Mutating a nanobody against a stress-response A/B barrel protein

The target was a stress-response A/B barrel domain-containing protein from the Terrabacteria group. Its site comprised a helix with charged residues at one end and alanine and proline toward the other, followed by a loop and a β-strand.

Target sequence: MLRHVVMFGWKPEVPAEKVREIEDAFRALPARIPQVAAFEWGTDVSVQGFSRGFTHCFVVSFASEADRDGYQAHPDHQAFIALSRPNVAQLLTFDYFTTT

Starting nanobody: QVQLVESGGGLVQPGGSLRLSCVASGFTGSSYLLNWFRQAPGKEREFVAGVDVDRSKTYYADSVKGRFTVSRDDAKNTVYLQMNSLKPEDTGVYYCKRFLRRSGRFLWGQGTQVTVSS

Co-folded model of the target and the binder:
């Protein structure tokens, strides 16, 4: 299983309503793309203070790299980038294959 | 044990209407993502319509917007697809897809055939 981890920290001026719009869009996106095998997300609830300004984490899982590449090339994914990217102060992506 | 069963497909003339149902059984929890896909012969599955239950939002592919409506009956654990003004290009096998919160995976039904022809 390939895990595609995406973390966001928002620009200070971005209102809560815009963040919700982006959440709604990302929640719907993996479900609309048949190549996605699994999905989860959440907001930071850590207490140690090491989140570095990231507040949101999304994990999209694929059976293969080809499925991930198809997801990223999908027009709905491109539309999501256009919606989300202007509001993002920090972006982290991290892709790994599960070991177990 | 956990199943999605689509029904309500059939043969219809252009301009006609059909109502598809997707009944979930064996679920112990809810899903917040309830989607319809279709697959025409020789083509890949494509998204048609869906609902995010937790956000009370519906989504439609451009090709069906204004003609198709998603609705649900939570008491019956059923989601519906009302298809109006049907066109020959709407022909295909229609599948429902649900998100499984517990596993983070998606469940597909077996599909129901819709044929739109003269």
């Amino acid at each position: 299983m390939l895990r595609h981890v995406v973390m966001f920290g928002w620009k200070p001026e971005v209102p809560a309503e815009k963040v919700r719009e982006i959440e709604d869009a990302f929640r719907a996106l993996p479900a609309r793309i048949p190549q996605v095998a699994a999905f989860e997300w959440g907001t930071d609830v850590s207490v140690q203070g090491f989140s570095r300004g990231f507040t949101h984490c999304f994990v999209v899982s694929f059976a293969s790299e080809a499925d991930r590449d198809g997801y990223q090339a999908h027009p709905d994914h491109q539309a999501f980038i256009a919606l989300s990217r202007p509001n993002v102060a920090q972006l982290l992506t991290f892709d790994y294959f599960t070991t177990t | 044990q956990v199943q999605l069963v689509e029904s309500g497909g059939g043969l219809v003339q252009p301009g006609g209407s059909l109502r598809l149902s997707c009944v979930a059984s064996g679920f112990t929890g809810s899903s917040y993502l309830l989607n319809w896909f279709r697959q025409a012969p020789g083509k890949e599955r494509e998204f048609v319509a869906g609902v995010d239950v937790d956000r009370s939002k519906t989504y439609y592919a451009d090709s069906v917007k204004g003609r198709f409506t998603v609705s649900r009956d939570d008491a019956k654990n059923t989601v519906y697809l009302q298809m109006n003004s049907l066109k020959p290009e709407d022909t295909g096998v229609y599948y429902c897809k649900r998100f499984l919160r517990r596993s983070g995976r998606f469940l597909w039904g077996q599909g129901t055939q819709v044929t739109v022809s003269s």

Every structure and every verdict on binding here came from computation, not measurement. Numbering runs sequentially along each chain, without an antibody scheme, and residues are the nanobody's unless marked as the target's. Each variant was built on the reference, the best design up to that point.

The first variant combined Leu33Gln in CDR1 with Phe106Val in CDR3. Leu33 had rested on target Ala31, and Phe106 on target Pro30, Ala31, Val36, Ala38 and Phe39. The predicted grip was looser than before. No reliable pose emerged, but both mutations removed nonpolar surface, which may have been costly against such a hydrophobic patch.

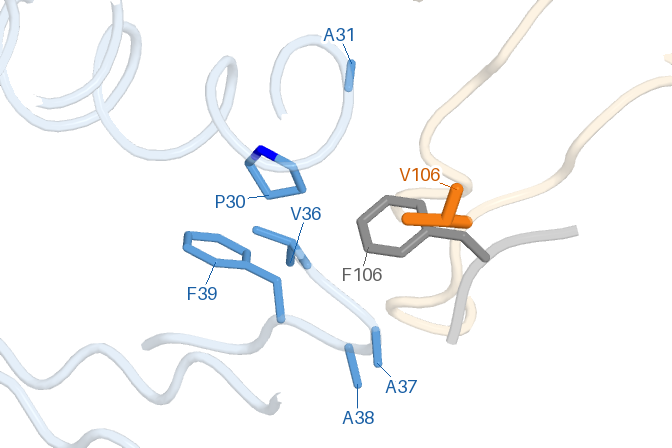
Phe106Val near target Pro30, Ala31 and Val36 to Phe39, with the old side chain gray, the new one orange and the target blue. Only one of the repeated predictions is pictured each time, with dashes for its possible hydrogen bonds; the discussion ignores those that don't recur across predictions.

Gly104Ala and Phe106Pro altered a glycine that hydrogen-bonded, backbone to backbone, with target Phe39, along with the same phenylalanine. Per the model, the pair probably lowered affinity. The nanobody could not be placed with confidence. Proline lacks both the aromatic ring and a backbone NH, so it plausibly suited this strand edge poorly, though alanine may have contributed.

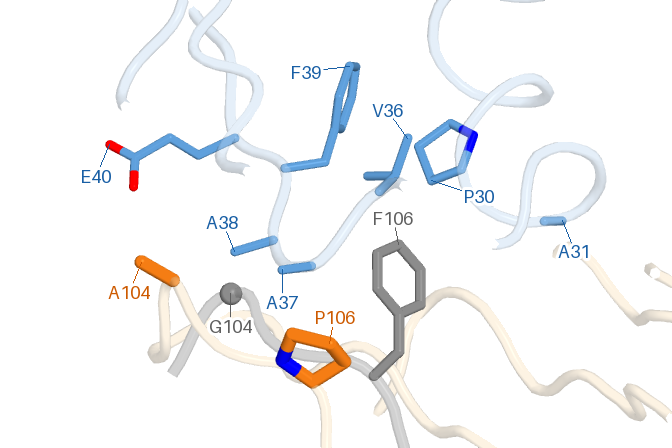
Phe106Pro and Gly104Ala beside target Pro30, Ala31 and Val36 to Glu40.

Leu33Ile and Gly104Arg changed the contact with target Ala31 and the glycine paired with target Phe39. The modelled complex held together less tightly than the reference. Its pose was uncertain, so crowding by the long arginine could not be distinguished from a poor fit of the branched isoleucine.

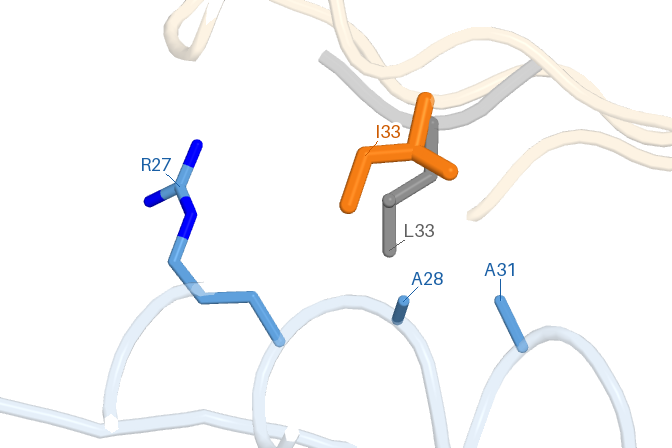
Leu33Ile, overlaid on the earlier pose, near target Arg27, Ala28 and Ala31.

Phe99Leu replaced a CDR3 ring that lay against target Phe39. Binding was predicted to be far better, and this variant became the reference. Leu99 kept that contact, while Asn35 now reached target Ala31. The smaller, still hydrophobic side chain may have let the surfaces settle closer.

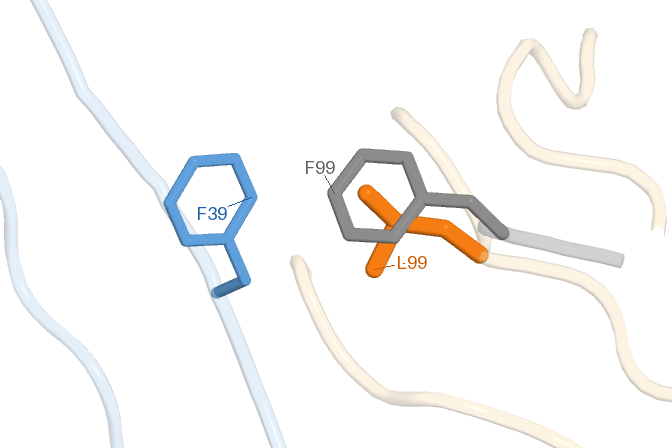
Phe99Leu beside target Phe39.

Gly104Ser came with Arg105Leu. The glycine had paired with target Phe39, while the arginine only grazed target Met1, Ala37 and Ala38. The resulting binder was expected to grip about as firmly as the reference and was not kept. Both new residues behaved like the old, although Lys97 and Phe106 lost contact with target Ala31. Serine evidently left room for the backbone pairing.

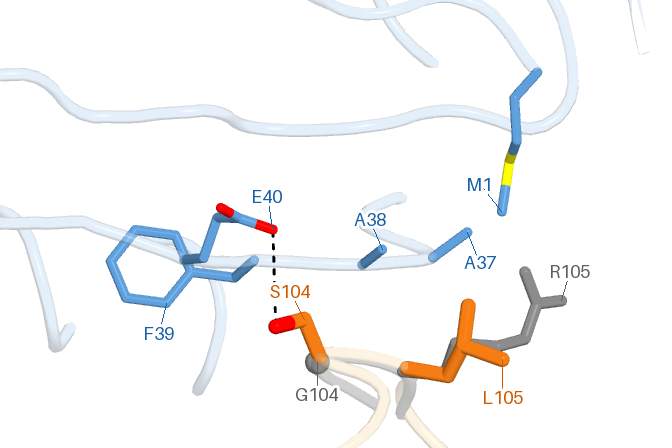
Gly104Ser and Arg105Leu near target Met1 and Ala37 to Glu40.

Leu34Asp was then combined with Gly104Ser. Leu34 had no consistent target contact, and Gly104 had its backbone bond to target Phe39. Predicted affinity improved, and both mutations were carried forward. Ser104 kept the bond and Asp34 stayed clear of the target. Lys97 exchanged a hydrogen bond to the backbone of target Pro30 for bonds to target Pro34 and Val36, and Phe47 gained target Ala31. Tyr32 and Leu33 drew away from target Arg27 and Ala31, respectively. This suggested a shift in seating, attributable to neither mutation alone.

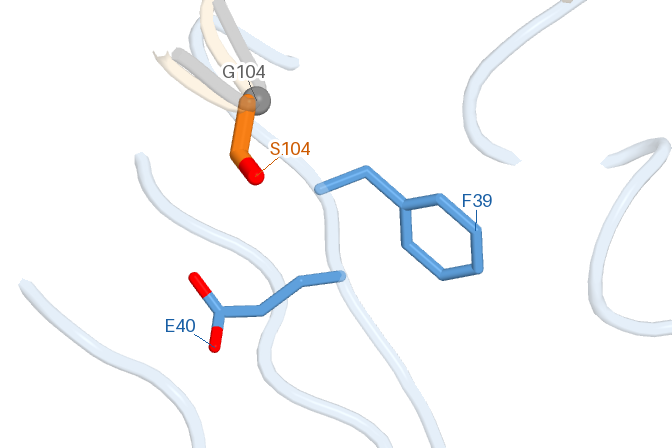
Gly104Ser beside target Phe39 and Glu40.

Leu99His changed the leucine resting on target Phe39. The modelled grip was looser than before. His99 hydrogen-bonded to that residue's backbone, and other contacts appeared, including a salt bridge from Asp54 to target Arg27. These apparently did not repay the loss of leucine's nonpolar packing.

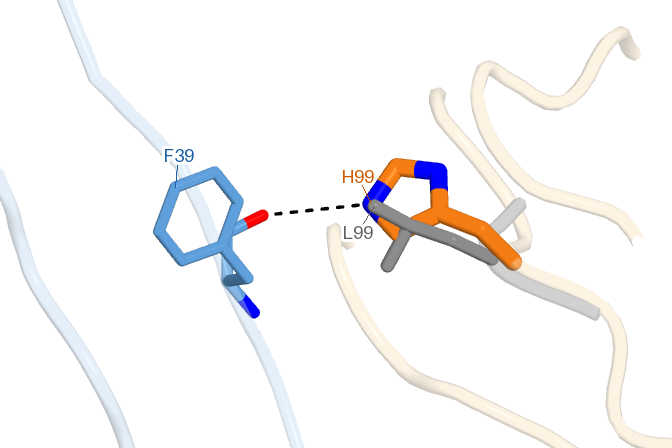
Leu99His beside target Phe39.

Lys57Arg and Leu99Val altered a CDR2 lysine salt-bridged to target Asp24 and the leucine on target Phe39. According to the model, they probably lowered affinity greatly. No dependable pose was found. Valine may have been too short to reach the target's ring, but the bulkier arginine could not be excluded as a cause.

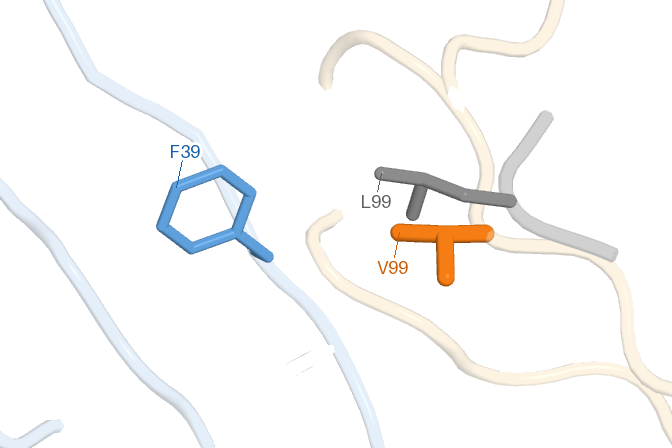
Leu99Val, overlaid on the earlier pose, beside target Phe39.

Tyr32Leu, Asp54Glu and Tyr59Phe were made together. Tyr32 had brushed target Arg27 and Phe39, Asp54 had brushed target Arg27, and Tyr59 had lain on target Ala28. The complex was predicted to be about as tight as the reference, which stayed. Leu32 made no lasting contact, Glu54 formed a salt bridge with target Arg27, and Leu33 gained target Pro30 and Ala31. Phe59 kept its packing, suggesting that the tyrosine hydroxyl was dispensable.

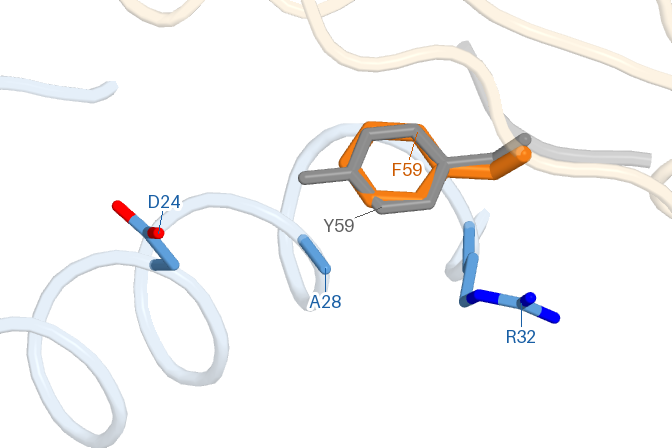
Tyr59Phe near target Asp24, Ala28 and Arg32.

Arg105Lys changed a residue that skimmed target Met1, Ala37 and Ala38. Computed binding was comparable, and the mutation was dropped. Lysine kept the charge and lightly touched the two alanines, as would be expected of a peripheral position.

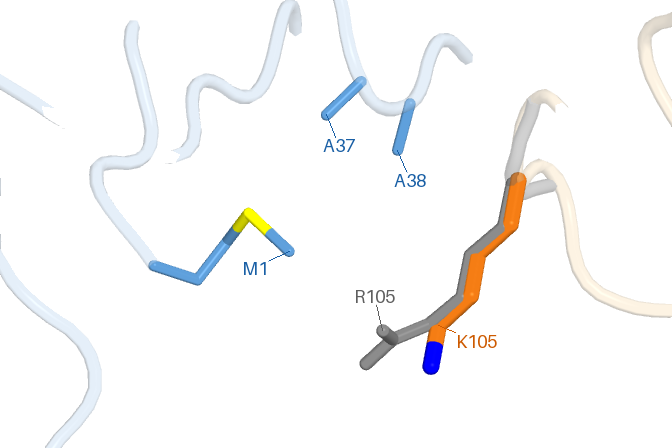
Arg105Lys near target Met1, Ala37 and Ala38.

Tyr32Ser, Asp52Leu and Arg55Leu came next. Tyr32 had been marginal, Asp52 had formed a salt bridge with target Arg27, and Arg55 had bridged to target Glu23 and Asp24 while lying near the like charges of target Arg20 and Arg27. The binder was predicted to grip far less firmly. Ser32 had no steady contact, Leu52 packed on target Arg27, and Leu55 on target Asp24. Although Asp54 gained a salt bridge, covering charged residues with leucines probably left them poorly compensated.

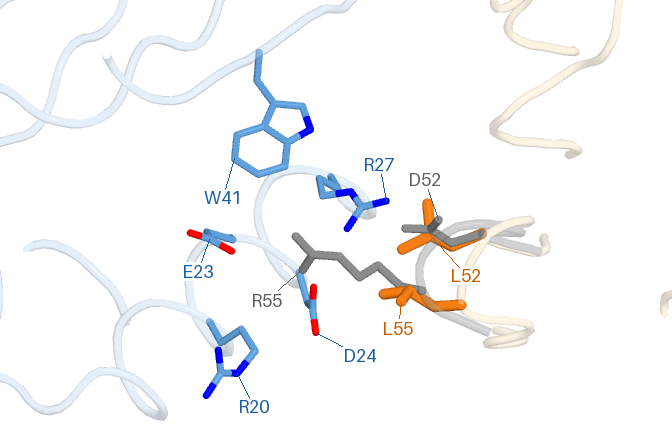
Arg55Leu and Asp52Leu among target Arg20, Glu23, Asp24, Arg27 and Trp41.

Leu33Phe was paired with Phe106Leu. Leu33 now lay on target Phe39, while Phe106 covered target Pro30, Val36 and Ala37 and bonded to the backbone of the last. Predicted affinity was severely compromised. Phe33 moved to target Ala28 and Ala31, and Leu106 lost both target Pro30 and the backbone bond. Leucine may have underfilled the patch, or the new ring at 33 may have disturbed the fit.

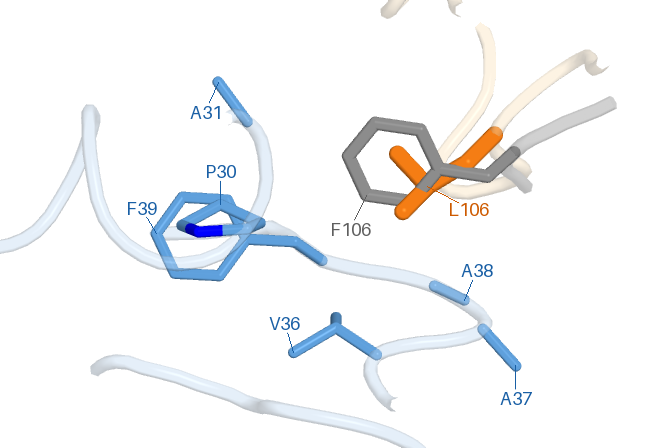
Phe106Leu near target Pro30, Ala31 and Val36 to Phe39.

Leu33Gln and Arg55Trp replaced the leucine on target Phe39 and the arginine bridging to target Glu23 and Asp24. The computed grip was much looser than before. Gln33 hydrogen-bonded to the backbone of target Arg27 and Ala31, while Trp55 bonded to target Asp24 and packed on target Arg27. These neutral bonds seemingly could not replace the lost salt bridges and nonpolar contact.

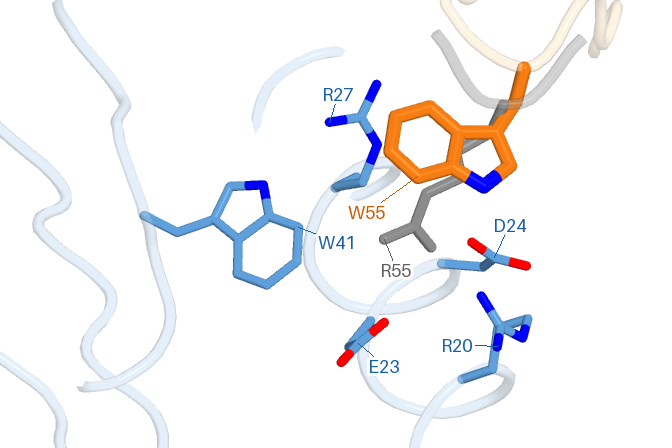
Arg55Trp among target Arg20, Glu23, Asp24, Arg27 and Trp41.

Tyr32Ile, Lys57Asn and Arg105Leu changed two residues with only glancing contacts and the lysine salt-bridged to target Asp24. Per the model, they probably boosted affinity, and all three entered the reference. Ile32 and Leu105 remained marginal, and Asn57 hydrogen-bonded to target Asp24. Asp54 gained a salt bridge to target Arg27, Lys97 regained the backbone of target Pro30, Ser104 packed on target Glu40, and Arg55 moved away from target Arg20. Shedding positive charge might have helped against this arginine-rich helix, but no mutation was tested alone.

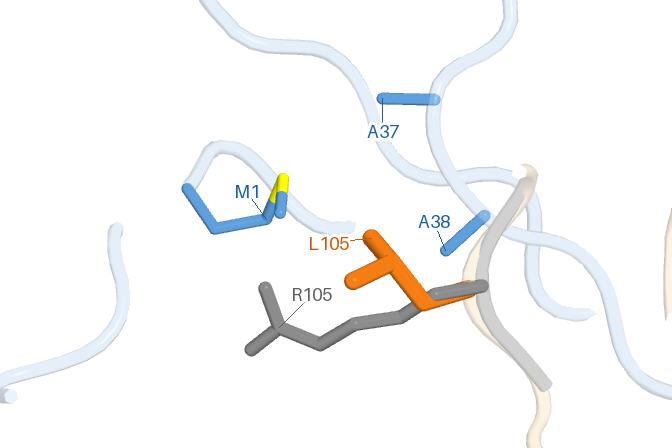
Arg105Leu near target Met1, Ala37 and Ala38.

Asp54Gly removed that new salt bridge to target Arg27. The modelled complex was about as tight as the reference, which was retained. Gly54 made only faint contact, and Arg55 again approached target Arg20. The bridge was perhaps redundant because Asp52 already paired with the same arginine.

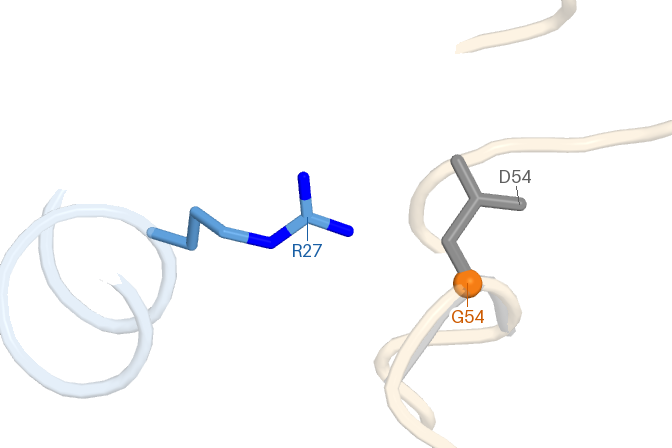
Asp54Gly beside target Arg27.

Asn57Ile and Leu105Arg altered the hydrogen bond to target Asp24 and the light contact with target Met1, Ala37 and Ala38. Binding was expected to be comparable, and neither was kept. Ile57 packed on target Asp24 and Arg105 stayed peripheral, while Lys97 lost some of its backbone bonds. Both mutated positions seemed to tolerate quite different chemistry.

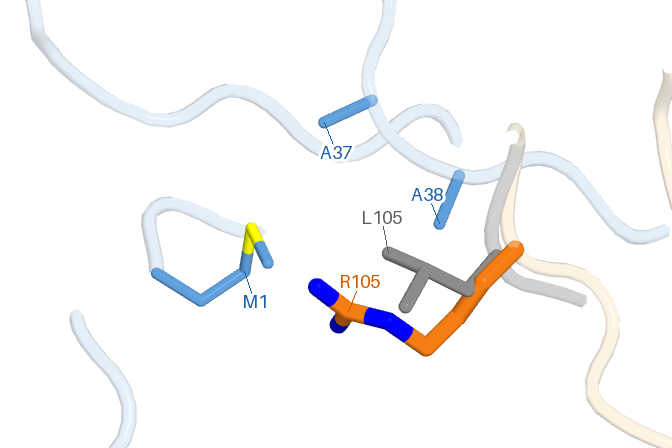
Leu105Arg near target Met1, Ala37 and Ala38.

Asn57His, Tyr59Gln and Phe106Gln replaced residues touching, respectively, target Asp24, target Ala28, and target Pro30 with Val36 to Phe39. The predicted grip was far less firm than the reference's, and no trustworthy pose resulted. A polar glutamine on the hydrophobic patch was a plausible cause, though the ring at 59 was lost too.

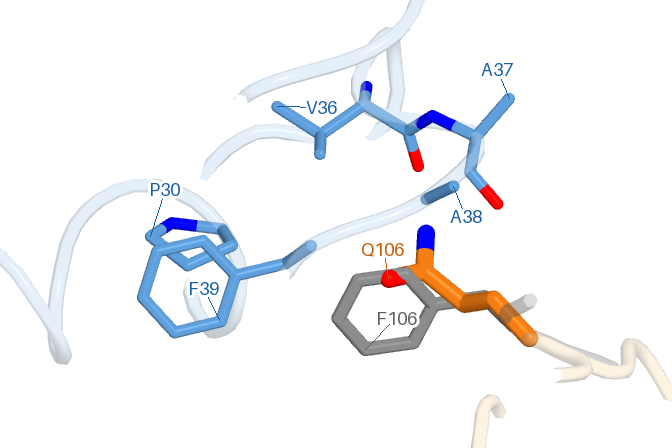
Phe106Gln, overlaid on the earlier pose, near target Pro30 and Val36 to Phe39.

Leu33Trp, Asn35Phe and Lys97Val were combined. Leu33 had lightly touched the target's helix and Phe39, Asn35 had packed on target Ala31, and Lys97 had bonded to the backbone of target Pro30, Ile33, Pro34 and Val36. Predicted affinity was badly compromised. The nanobody adopted a different pose, with Trp33 on target Leu83, Phe35 on target Ala82 and Leu83, and Val97 grazing target Ala79. Added bulk and the loss of lysine's amine probably made the original site unfavorable.

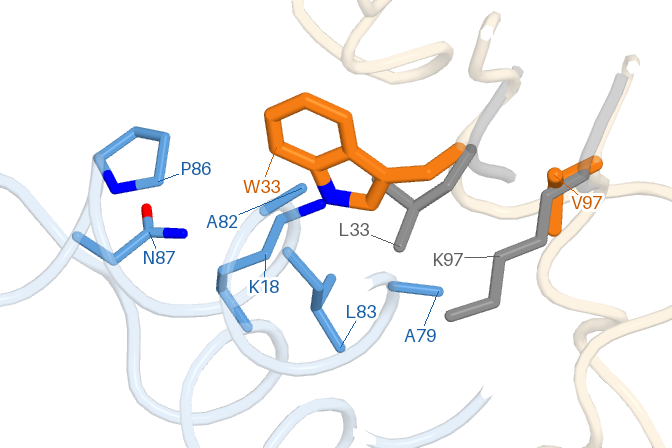
Leu33Trp and Lys97Val near target Ala79, Ala82 and Leu83, with the old binder overlaid on the new pose.

The best design carried Tyr32Ile, Leu34Asp, Lys57Asn, Phe99Leu, Gly104Ser and Arg105Leu. It had a confidently modelled interface and was predicted to bind far better than the start.

Final nanobody: QVQLVESGGGLVQPGGSLRLSCVASGFTGSSILDNWFRQAPGKEREFVAGVDVDRSNTYYADSVKGRFTVSRDDAKNTVYLQMNSLKPEDTGVYYCKRLLRRSSLFLWGQGTQVTVSS

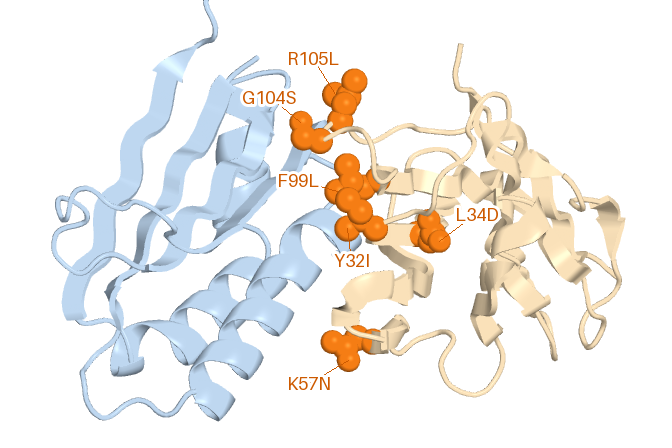
The final complex, with the target pale blue, the nanobody pale orange and side chains differing from the start as orange spheres.

Overall, the predictions favored a hydrophobic CDR3 face on the target's loop and strand. Leucine at 99 suited target Phe39 better than phenylalanine or histidine did, the clearest single-mutation evidence. Phe106 covered target Pro30 and Val36 to Phe39, and a small residue at 104 paired with the strand's backbone. Lys97 offered its amine to the target backbone from Pro30 to Val36, while framework Phe37, Phe47 and Trp108 packed around target Ala31 to Pro34.

On the helix, the predictions favored complementary charge, with Asp52 facing target Arg27 and Arg55 facing target Glu23 and Asp24. Positions 32, 54, 57 and 105 were more permissive. They disfavored every variant that replaced Leu33 or Phe106, or removed the charge at 52, 55 or 97, although these mutations always came with others. Extra hydrogen bonds did not appear to make up for lost nonpolar packing or charge pairing.